# Dressing a greasy helical patch: a nanobody against a heme-binding protein

The target is a heme-binding protein from Actinomycetes, and the sequence used here may be only one domain of it.

Target sequence: MSQLTLEHAQKLSAAACDKAREIGVAMTVAIVDAGGHLVSLTRMDGAPFVVTEIAIGKAYTAASFGMPTSDVAERFADRVQFTTAIQVATQGRFMLSKGGLPIVADGRTIGGIAASGGTGEQDVTVVQAALT

The binder is a nanobody, a single antibody domain that usually grips its target with three loops, CDR1, CDR2 and CDR3. Residues in both chains are numbered in order along the sequence shown, not by an antibody scheme.

Starting nanobody: QVQLQESGGGLVQPGGSLRLSCAASGSSGRLILVGWYRQDPGKGRELVALIFPGGGAAYAGSVKGRFTISRDNAKNTVYLEMSSLKPEDTAVYYCNAMYNIGGDKLEEFWGQGTQVTVSS

Modelled complex:
Amino acid sequence: MSQLTLEHAQKLSAAACDKAREIGVAMTVAIVDAGGHLVSLTRMDGAPFVVTEIAIGKAYTAASFGMPTSDVAERFADRVQFTTAIQVATQGRFMLSKGGLPIVADGRTIGGIAASGGTGEQDVTVVQAALT
Amino acid sequence: QVQLQESGGGLVQPGGSLRLSCAASGSSGRLILVGWYRQDPGKGRELVALIFPGGGAAYAGSVKGRFTISRDNAKNTVYLEMSSLKPEDTAVYYCNAMYNIGGDKLEEFWGQGTQVTVSS
């Protein structure tokens, strides 16, 4: 059964940071395991401090639902009572902005990865490059 | 395919207590969360409580402090402990479970409901 290892997370984070440098945006990259626990957090020099918690939350959200954070946002856009309850149940770790993607192995979600620091499109580009 | 069976409803006096159970059978991917909803006649279903497999829970304001949601992983069963029941809690209570069934596909499953009646 595949599990997310630290070595795997470090490779993904390095690839995400390489892509962020290529597109010229300083980002924070967060990776959580299938249980939502932080495995790796990399803040590039110059990345705004506020995006650290955002990156962690997006990674958590993608891992929890097994889907991109943009898709979670779209799926539940009209269920405000539900998404508010999730915010409470997760103690504020539920983040719906673009840039969180599930890490999948053998058809199963083994974690989540997210980047924050650019536009939503830039954040997605960075993490998608790491997963490809 | 997941099937959900609620039990534990009934008639109770104001101030009384009930324990609802939601037993899941079958399999349909990875469980994301379980919730309890309730419905008055002629109205939509409203969220009462939800719980993640790891134990994080939330409650509607109208039941906070009186209801407790919990999960027994070994029995694949979620409970709603209801105390200090009021006539306003009278409703059909539904269990809902949300699964990721592969890729980015989510599926919700509902039980058939259990009646709770709080009558003075």

The site is mostly helical. The target's F65, F76, F82, A85, I86, V88 and A89 offer a largely greasy surface, with M67 and P68 in a neighboring loop. Charge sits around it: R75, R79 and R93 are positive, while D71 is negative. In the starting model, the binder's CDR1 and CDR2 covered much of the greasy surface, and CDR3 reached both greasy and charged residues.

All the structures and binding outcomes below were computed; none was measured in a laboratory. Each design was compared with the current lead, meaning the best design up to that point.

## R30L

This design replaced R30, in the binder's CDR1, with leucine. The replacement was predicted to weaken binding, so the lead stayed as it was. In the lead, the R30 side chain hydrogen-bonded to the target's backbone at A63 and S64. With leucine, the model gave no dependable placement, so no new contacts can be read. A likely reason for the loss is that leucine's side chain cannot form hydrogen bonds.

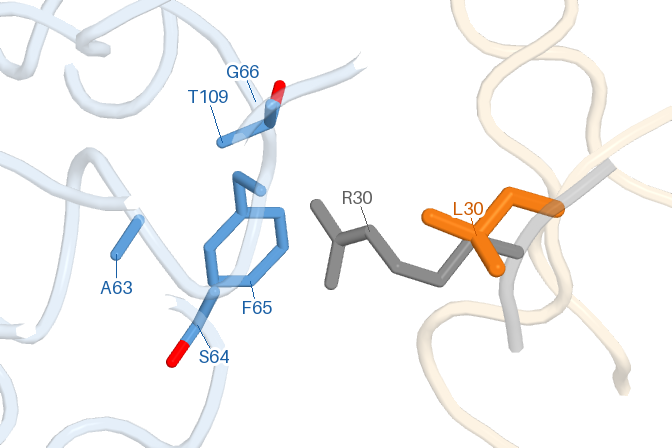
Close-up of R30L near the target's A63 and S64, with the old side chain in gray, the new one in orange and the target's residues in blue. The close-ups each come from a single predicted structure, whose polar contacts are dashed; the text goes by what most predictions agree on, which may be fewer bonds.

## L50Q

Here L50, in CDR2, became glutamine. The change was expected to hurt binding badly, and L50 was kept. Leucine had rested against the target's F82 and A85, two greasy residues. The model could not place the glutamine design with confidence. Glutamine is similar in size to leucine but polar, which probably suits such greasy neighbors poorly.

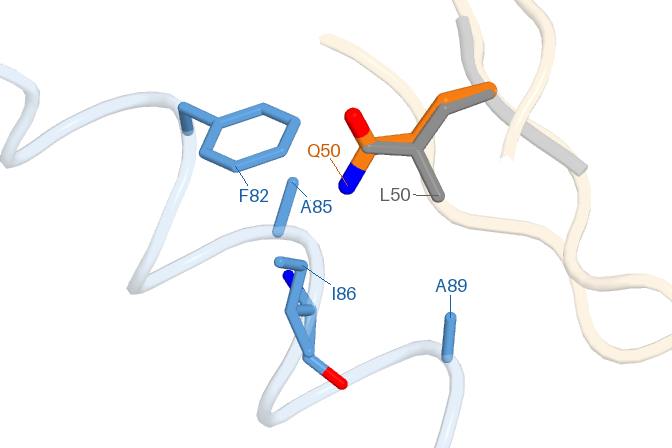
Close-up of L50Q, laid onto the earlier design's pose, beside the target's F82 and A85.

## L50Y

The same CDR2 position was next given tyrosine. Binding was again predicted to weaken by a large margin, and the lead did not change. The original leucine's contacts with the target's F82 and A85 were the ones at stake, and once more no reliable arrangement emerged. Tyrosine is aromatic and much larger than leucine, so its bulk may be the difficulty here.

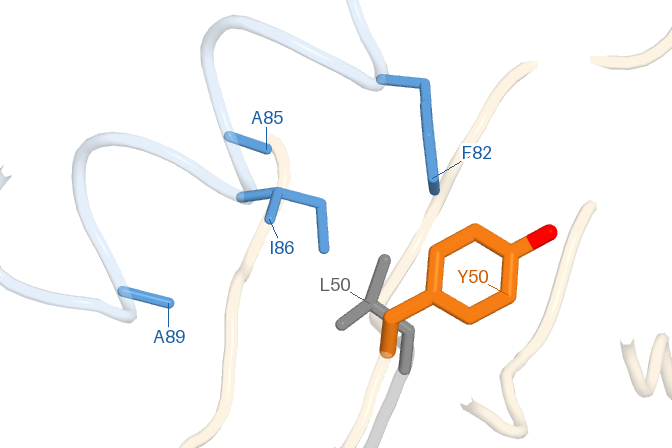
Close-up of L50Y beside the target's F82, A85, I86 and A89.

## R30S

This design returned to CDR1 and replaced R30 with serine. It was predicted to weaken binding severely, so arginine remained. The arginine side chain's hydrogen bonds to the backbone of the target's A63 and S64 were not replaced by anything the model could show with confidence. Serine can form hydrogen bonds, but it is far shorter than arginine, and that lost length may explain the result.

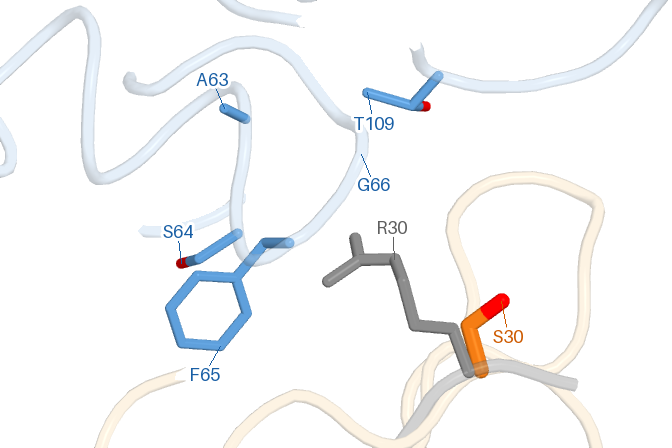
Close-up of R30S near the target's A63, S64 and F65.

## R30G

Glycine was the next replacement for R30. The design was expected to be far worse than the current lead and was not carried forward. Glycine has no side chain to take over arginine's hydrogen bonds to the target's backbone at A63 and S64, which is the likeliest reason for the drop. The resulting pose was too uncertain to show what, if anything, took their place.

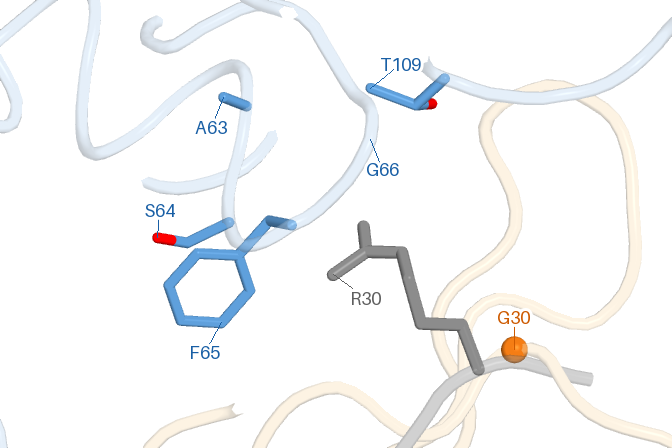
Close-up of R30G near the target's A63, S64 and F65.

## E108D

In CDR3, E108 was replaced with aspartate, which keeps the negative charge but is shorter. Even so, the design was predicted to bind much more weakly, and glutamate stayed. E108 had formed a salt bridge with the target's R79. No trustworthy pose came back for the aspartate version, so its fate is unclear. The shorter side chain may have mattered, since the charge itself did not change.

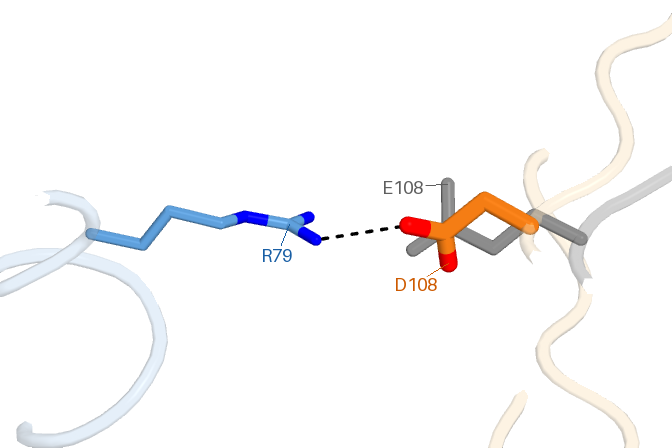
Close-up of E108D beside the target's R79.

## G54D

This design gave CDR2 a new side chain by replacing G54 with aspartate. It was predicted to strengthen binding and became the current lead. Glycine had made no steady contact with the target. Aspartate formed a hydrogen bond with the target's Y60 and a salt bridge with its R93. A negative charge facing a positive one is a plausible source of the gain.

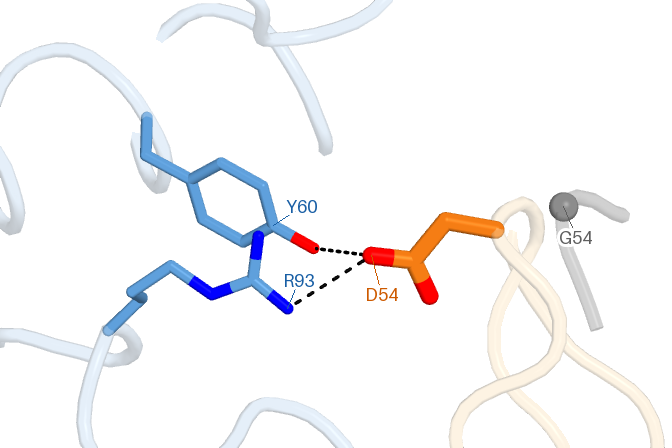
Close-up of G54D beside the target's Y60 and R93.

## D104L

With D54 now in place, D104 in CDR3 was replaced with leucine. The change was expected to hurt, so D104 was retained. The aspartate had lain against the target's M67 but also close to D71, which carries the same negative charge. Leucine removed that like-charge pairing, yet it made only slight contact with the target's G66 and lost M67. The binder's L106 gained contact with F65, evidently without making up the difference. The lost contact with M67 may be why.

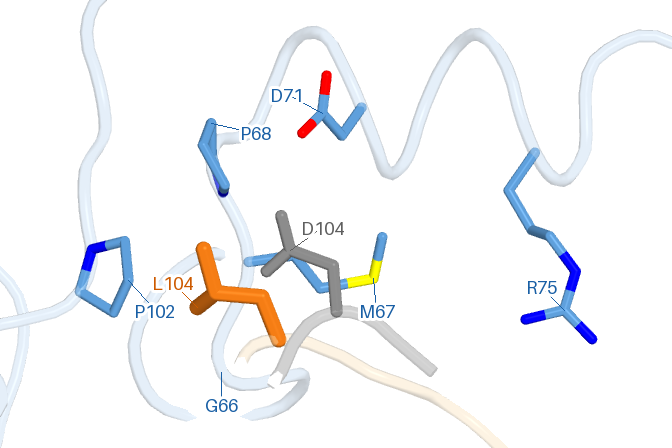
Close-up of D104L near the target's G66, M67 and D71.

## F52L

In CDR2, F52 was exchanged for leucine, a smaller greasy residue. The replacement was predicted to strengthen binding, and L52 joined D54 in the lead. Phenylalanine had touched the target's Y60, S64, F65, I86 and T90. Leucine touched only A89 and T90, while the binder's L106 added contact with F65. On a simple count of neighbors the smaller residue looks poorer, so the contacts do not explain the gain.

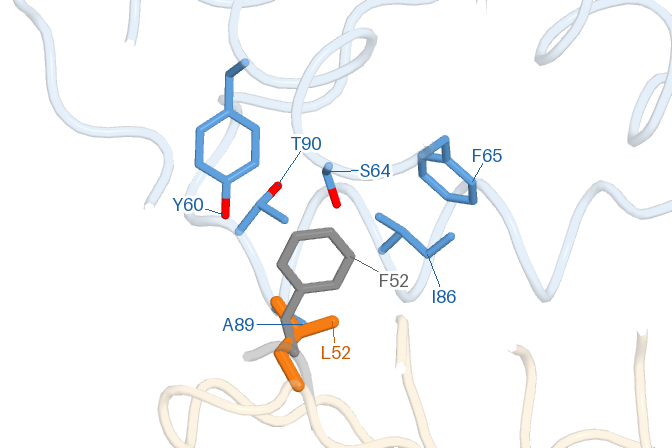
Close-up of F52L near the target's F65, I86, A89 and T90.

## I32R

This design replaced I32, in CDR1, with arginine. It was predicted to weaken binding, and isoleucine stayed in the lead. I32 had nestled against the target's F65, whereas arginine made only a marginal contact with S64. Elsewhere, the binder's L33 and L47 gained contacts, but N100 lost its hydrogen bond to the backbone of F65 and D104 lost M67. Trading a greasy side chain for a charged one beside phenylalanine probably contributed to the decline.

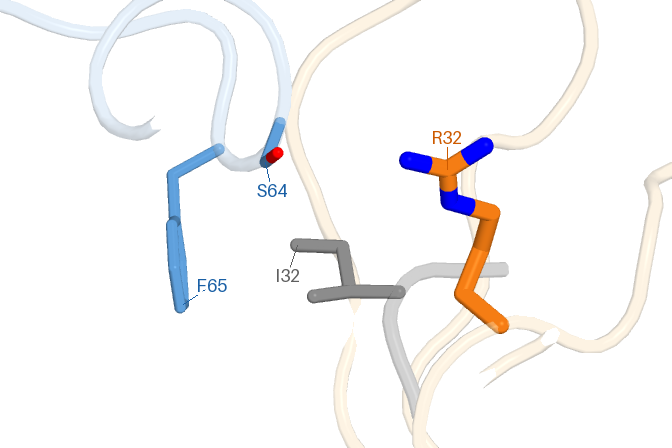
Close-up of I32R near the target's S64 and F65.

## L33E

Next door in CDR1, L33 became glutamate. This time binding was predicted to be essentially unchanged, and the lead kept its leucine. Both side chains lay against the target's F82 and I86. The binder's L47 gained contact with the target's Q81, including a hydrogen bond from L47's backbone, and L50 gained contact with I86. A negative charge near greasy residues might have been costly, but the contacts at this position survived, consistent with the flat result.

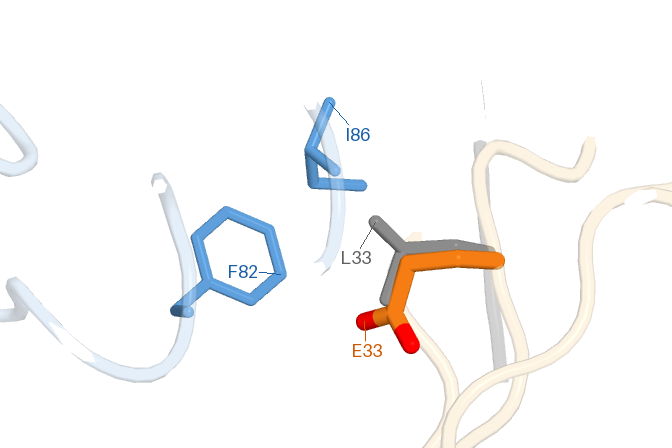
Close-up of L33E beside the target's F82 and I86.

## G56H and L106F

Two replacements were made together: G56 in CDR2 became histidine, and L106 in CDR3 became phenylalanine. The pair was expected to leave binding about where it was, so neither was carried forward. H56 found a hydrogen bond and further contact with the target's Q91, where glycine had only grazed A89. F106 kept all of leucine's neighbors: F65, M67, R75 and F76. Meanwhile, the binder's N100 lost its hydrogen bond to the backbone of F65, and D104 lost M67. These gains and losses may have offset each other, but the separate effects cannot be told apart.

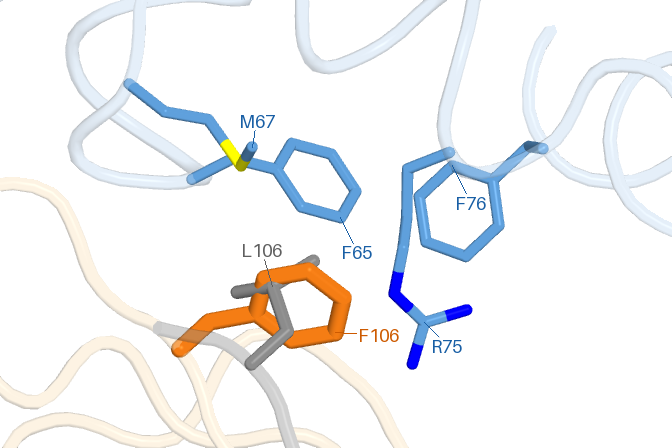
Close-up of L106F, from the design that also carried G56H, near the target's F65, M67, R75 and F76.

## L106G

Here the same CDR3 leucine was replaced alone, with glycine. The design was predicted to weaken binding greatly, and L106 stayed. Leucine had reached the target's F65, M67, R75 and F76. Glycine left only a hydrogen bond from its backbone to R75, and the binder's I32, N100 and D104 lost contacts as well. New contacts from the binder's L47 and K105 did not rescue the design. The missing greasy side chain is the likely root of the loss.

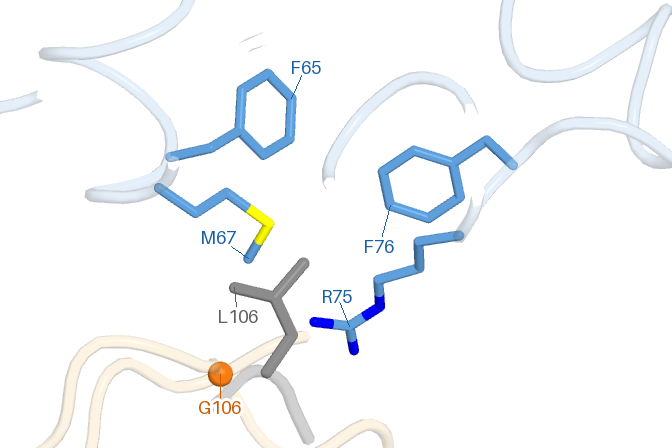
Close-up of L106G near the target's F65, M67, R75 and F76.

## L50E and G103W

This design paired two replacements: L50 in CDR2 became glutamate, and G103 in CDR3 became tryptophan. Together they were expected to hurt binding badly, and both were dropped. L50 had been in contact with the target's F82 and A85, while G103 had made only a glancing contact with G66. The model settled on no convincing pose. A charge in L50's greasy surroundings is a reasonable suspect, but the bulky tryptophan could also be to blame.

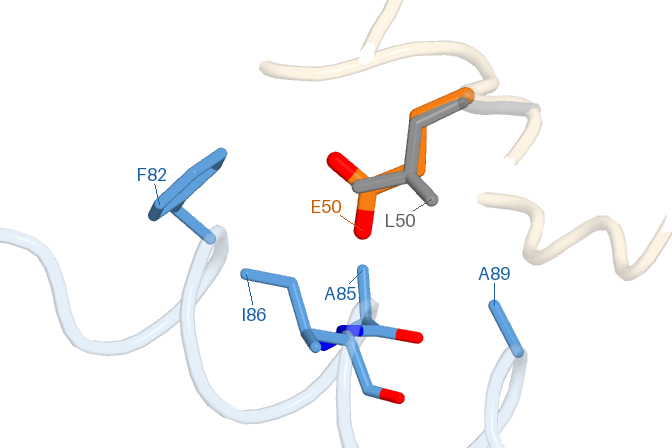
Close-up of L50E, from the design that also carried G103W, laid onto the earlier design's pose near the target's F82 and A85.

## L33V and D104Y

Another pair followed: L33 in CDR1 became valine, and D104 in CDR3 became tyrosine. The combination was predicted to strengthen binding, and both replacements entered the lead. V33 kept contact with the target's F82 but gave up I86, which the binder's L50 then touched. Y104 lay against the target's M67, P68 and P102, and the aspartate's like charge near D71 was gone. The N100 side chain also gained a hydrogen bond to the backbone of G66. The larger, aromatic Y104 offers a plausible explanation, though the pair was never separated.

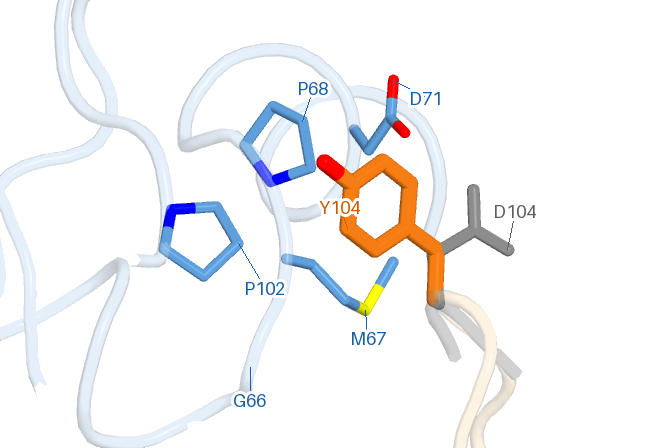
Close-up of D104Y, from the design that also carried L33V, near the target's M67, P68, D71 and P102.

## L50M

On this newer lead, L50 was replaced with methionine. Predicted binding barely moved, so leucine remained. Methionine kept leucine's contacts with the target's F82, A85 and I86 and added A89. Both side chains are greasy and similar in size, which fits the near-even result. The extra neighbor brought no clear benefit.

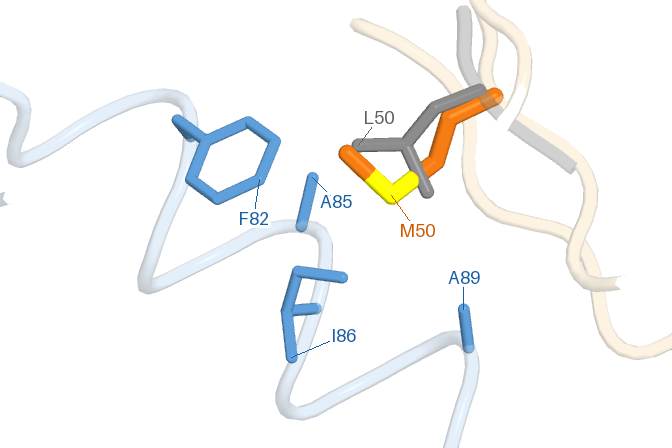
Close-up of L50M near the target's F82, A85, I86 and A89.

## A58R

In CDR2, small A58 was replaced with arginine. The design was predicted to bind far more weakly, and alanine was kept. A58 had fitted against the target's A85, V88 and A89. Arginine still touched A85 and V88 but lost A89, and a new hydrogen bond from the backbone of the binder's L47 to Q81 did not compensate. A long, charged side chain is probably a poor match for these small, greasy neighbors.

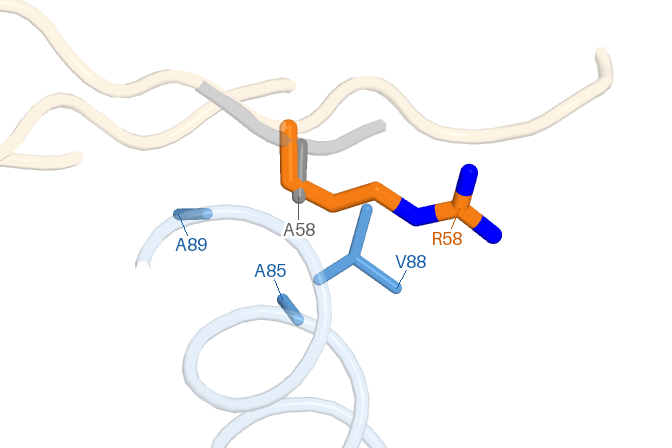
Close-up of A58R near the target's A85, V88 and A89.

## E108D on the newer lead

Aspartate was tried again at E108 in CDR3, now alongside V33, L52, D54 and Y104. Binding was predicted to stay about the same, and the lead kept glutamate. E108 had paired with the target's R79; D108 formed its salt bridge with R75 instead. Keeping a negative charge matched to an arginine may account for the even outcome. The contacts do not show why the same replacement fared so differently in the starting design.

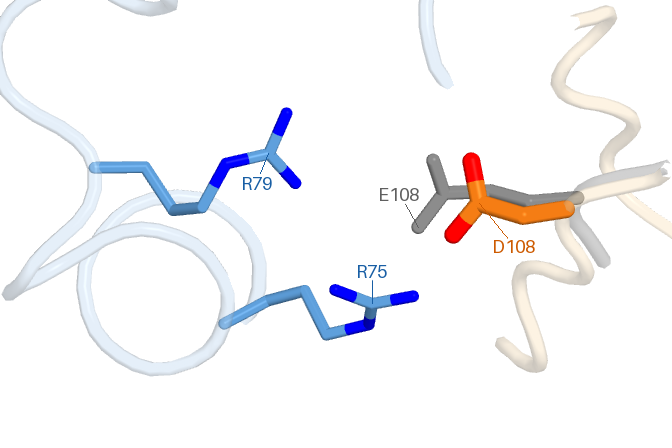
Close-up of E108D on the newer lead, near the target's R75 and R79.

## The final design

The best design carried four replacements: L33V, F52L, G54D and D104Y. It was predicted to bind far better than the starting nanobody, with a confidently modelled interface.

Final nanobody: QVQLQESGGGLVQPGGSLRLSCAASGSSGRLIVVGWYRQDPGKGRELVALILPDGGAAYAGSVKGRFTISRDNAKNTVYLEMSSLKPEDTAVYYCNAMYNIGGYKLEEFWGQGTQVTVSS

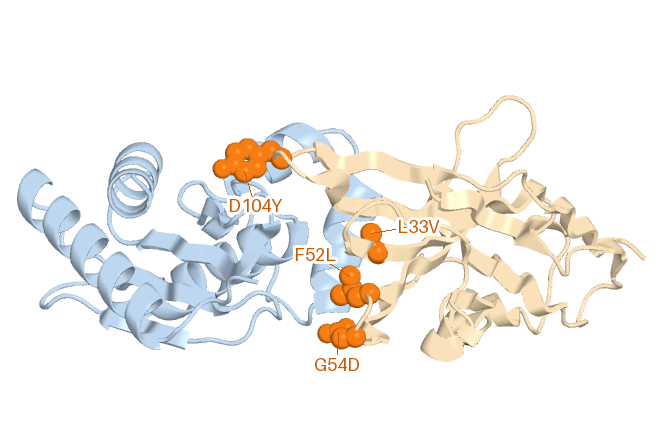
The whole final complex, with the target in pale blue, the binder in pale orange and the side chains that differ from the start shown as orange spheres.

## What this target wants from a binder

The predictions favor a greasy center with selected polar contacts around it. At position 50, facing the target's F82, A85 and I86, they favor leucine or methionine. Glutamine and tyrosine were both predicted to be much worse, as was glutamate, though only alongside another replacement. Position 58 favors small alanine over arginine, and position 32 favors isoleucine over arginine beside F65. Position 52 favors leucine over phenylalanine, for reasons the contacts leave open.

In CDR3, position 106 needs a greasy side chain near M67 and F76. Glycine was predicted to be much worse, while phenylalanine held level in a paired design. Position 104 appears to suit tyrosine, which can lie against M67, P68 and P102, but its benefit was never separated from that of L33V. Leucine there was expected to hurt, so simply removing the charge near D71 was not enough. Position 33 looks more forgiving: glutamate kept pace with leucine, and valine was part of an improved pair.

Among the polar positions, 30 favors arginine, whose side chain reaches the target's backbone around A63; leucine, serine and glycine all fell short. Position 108 favors a negative charge near R79 and R75. Glutamate is the safer choice, because aspartate held level only in the later design. Aspartate at 54 was predicted to help by itself, apparently through Y60 and R93, although those contacts do not appear among the main ones in the final model.

The things to avoid, then, are charge or excess bulk against the small, greasy helical surface, the loss of R30's reach, and an empty space where L106 sits. These are preferences of a model, and whether any of these nanobodies truly binds remains unknown.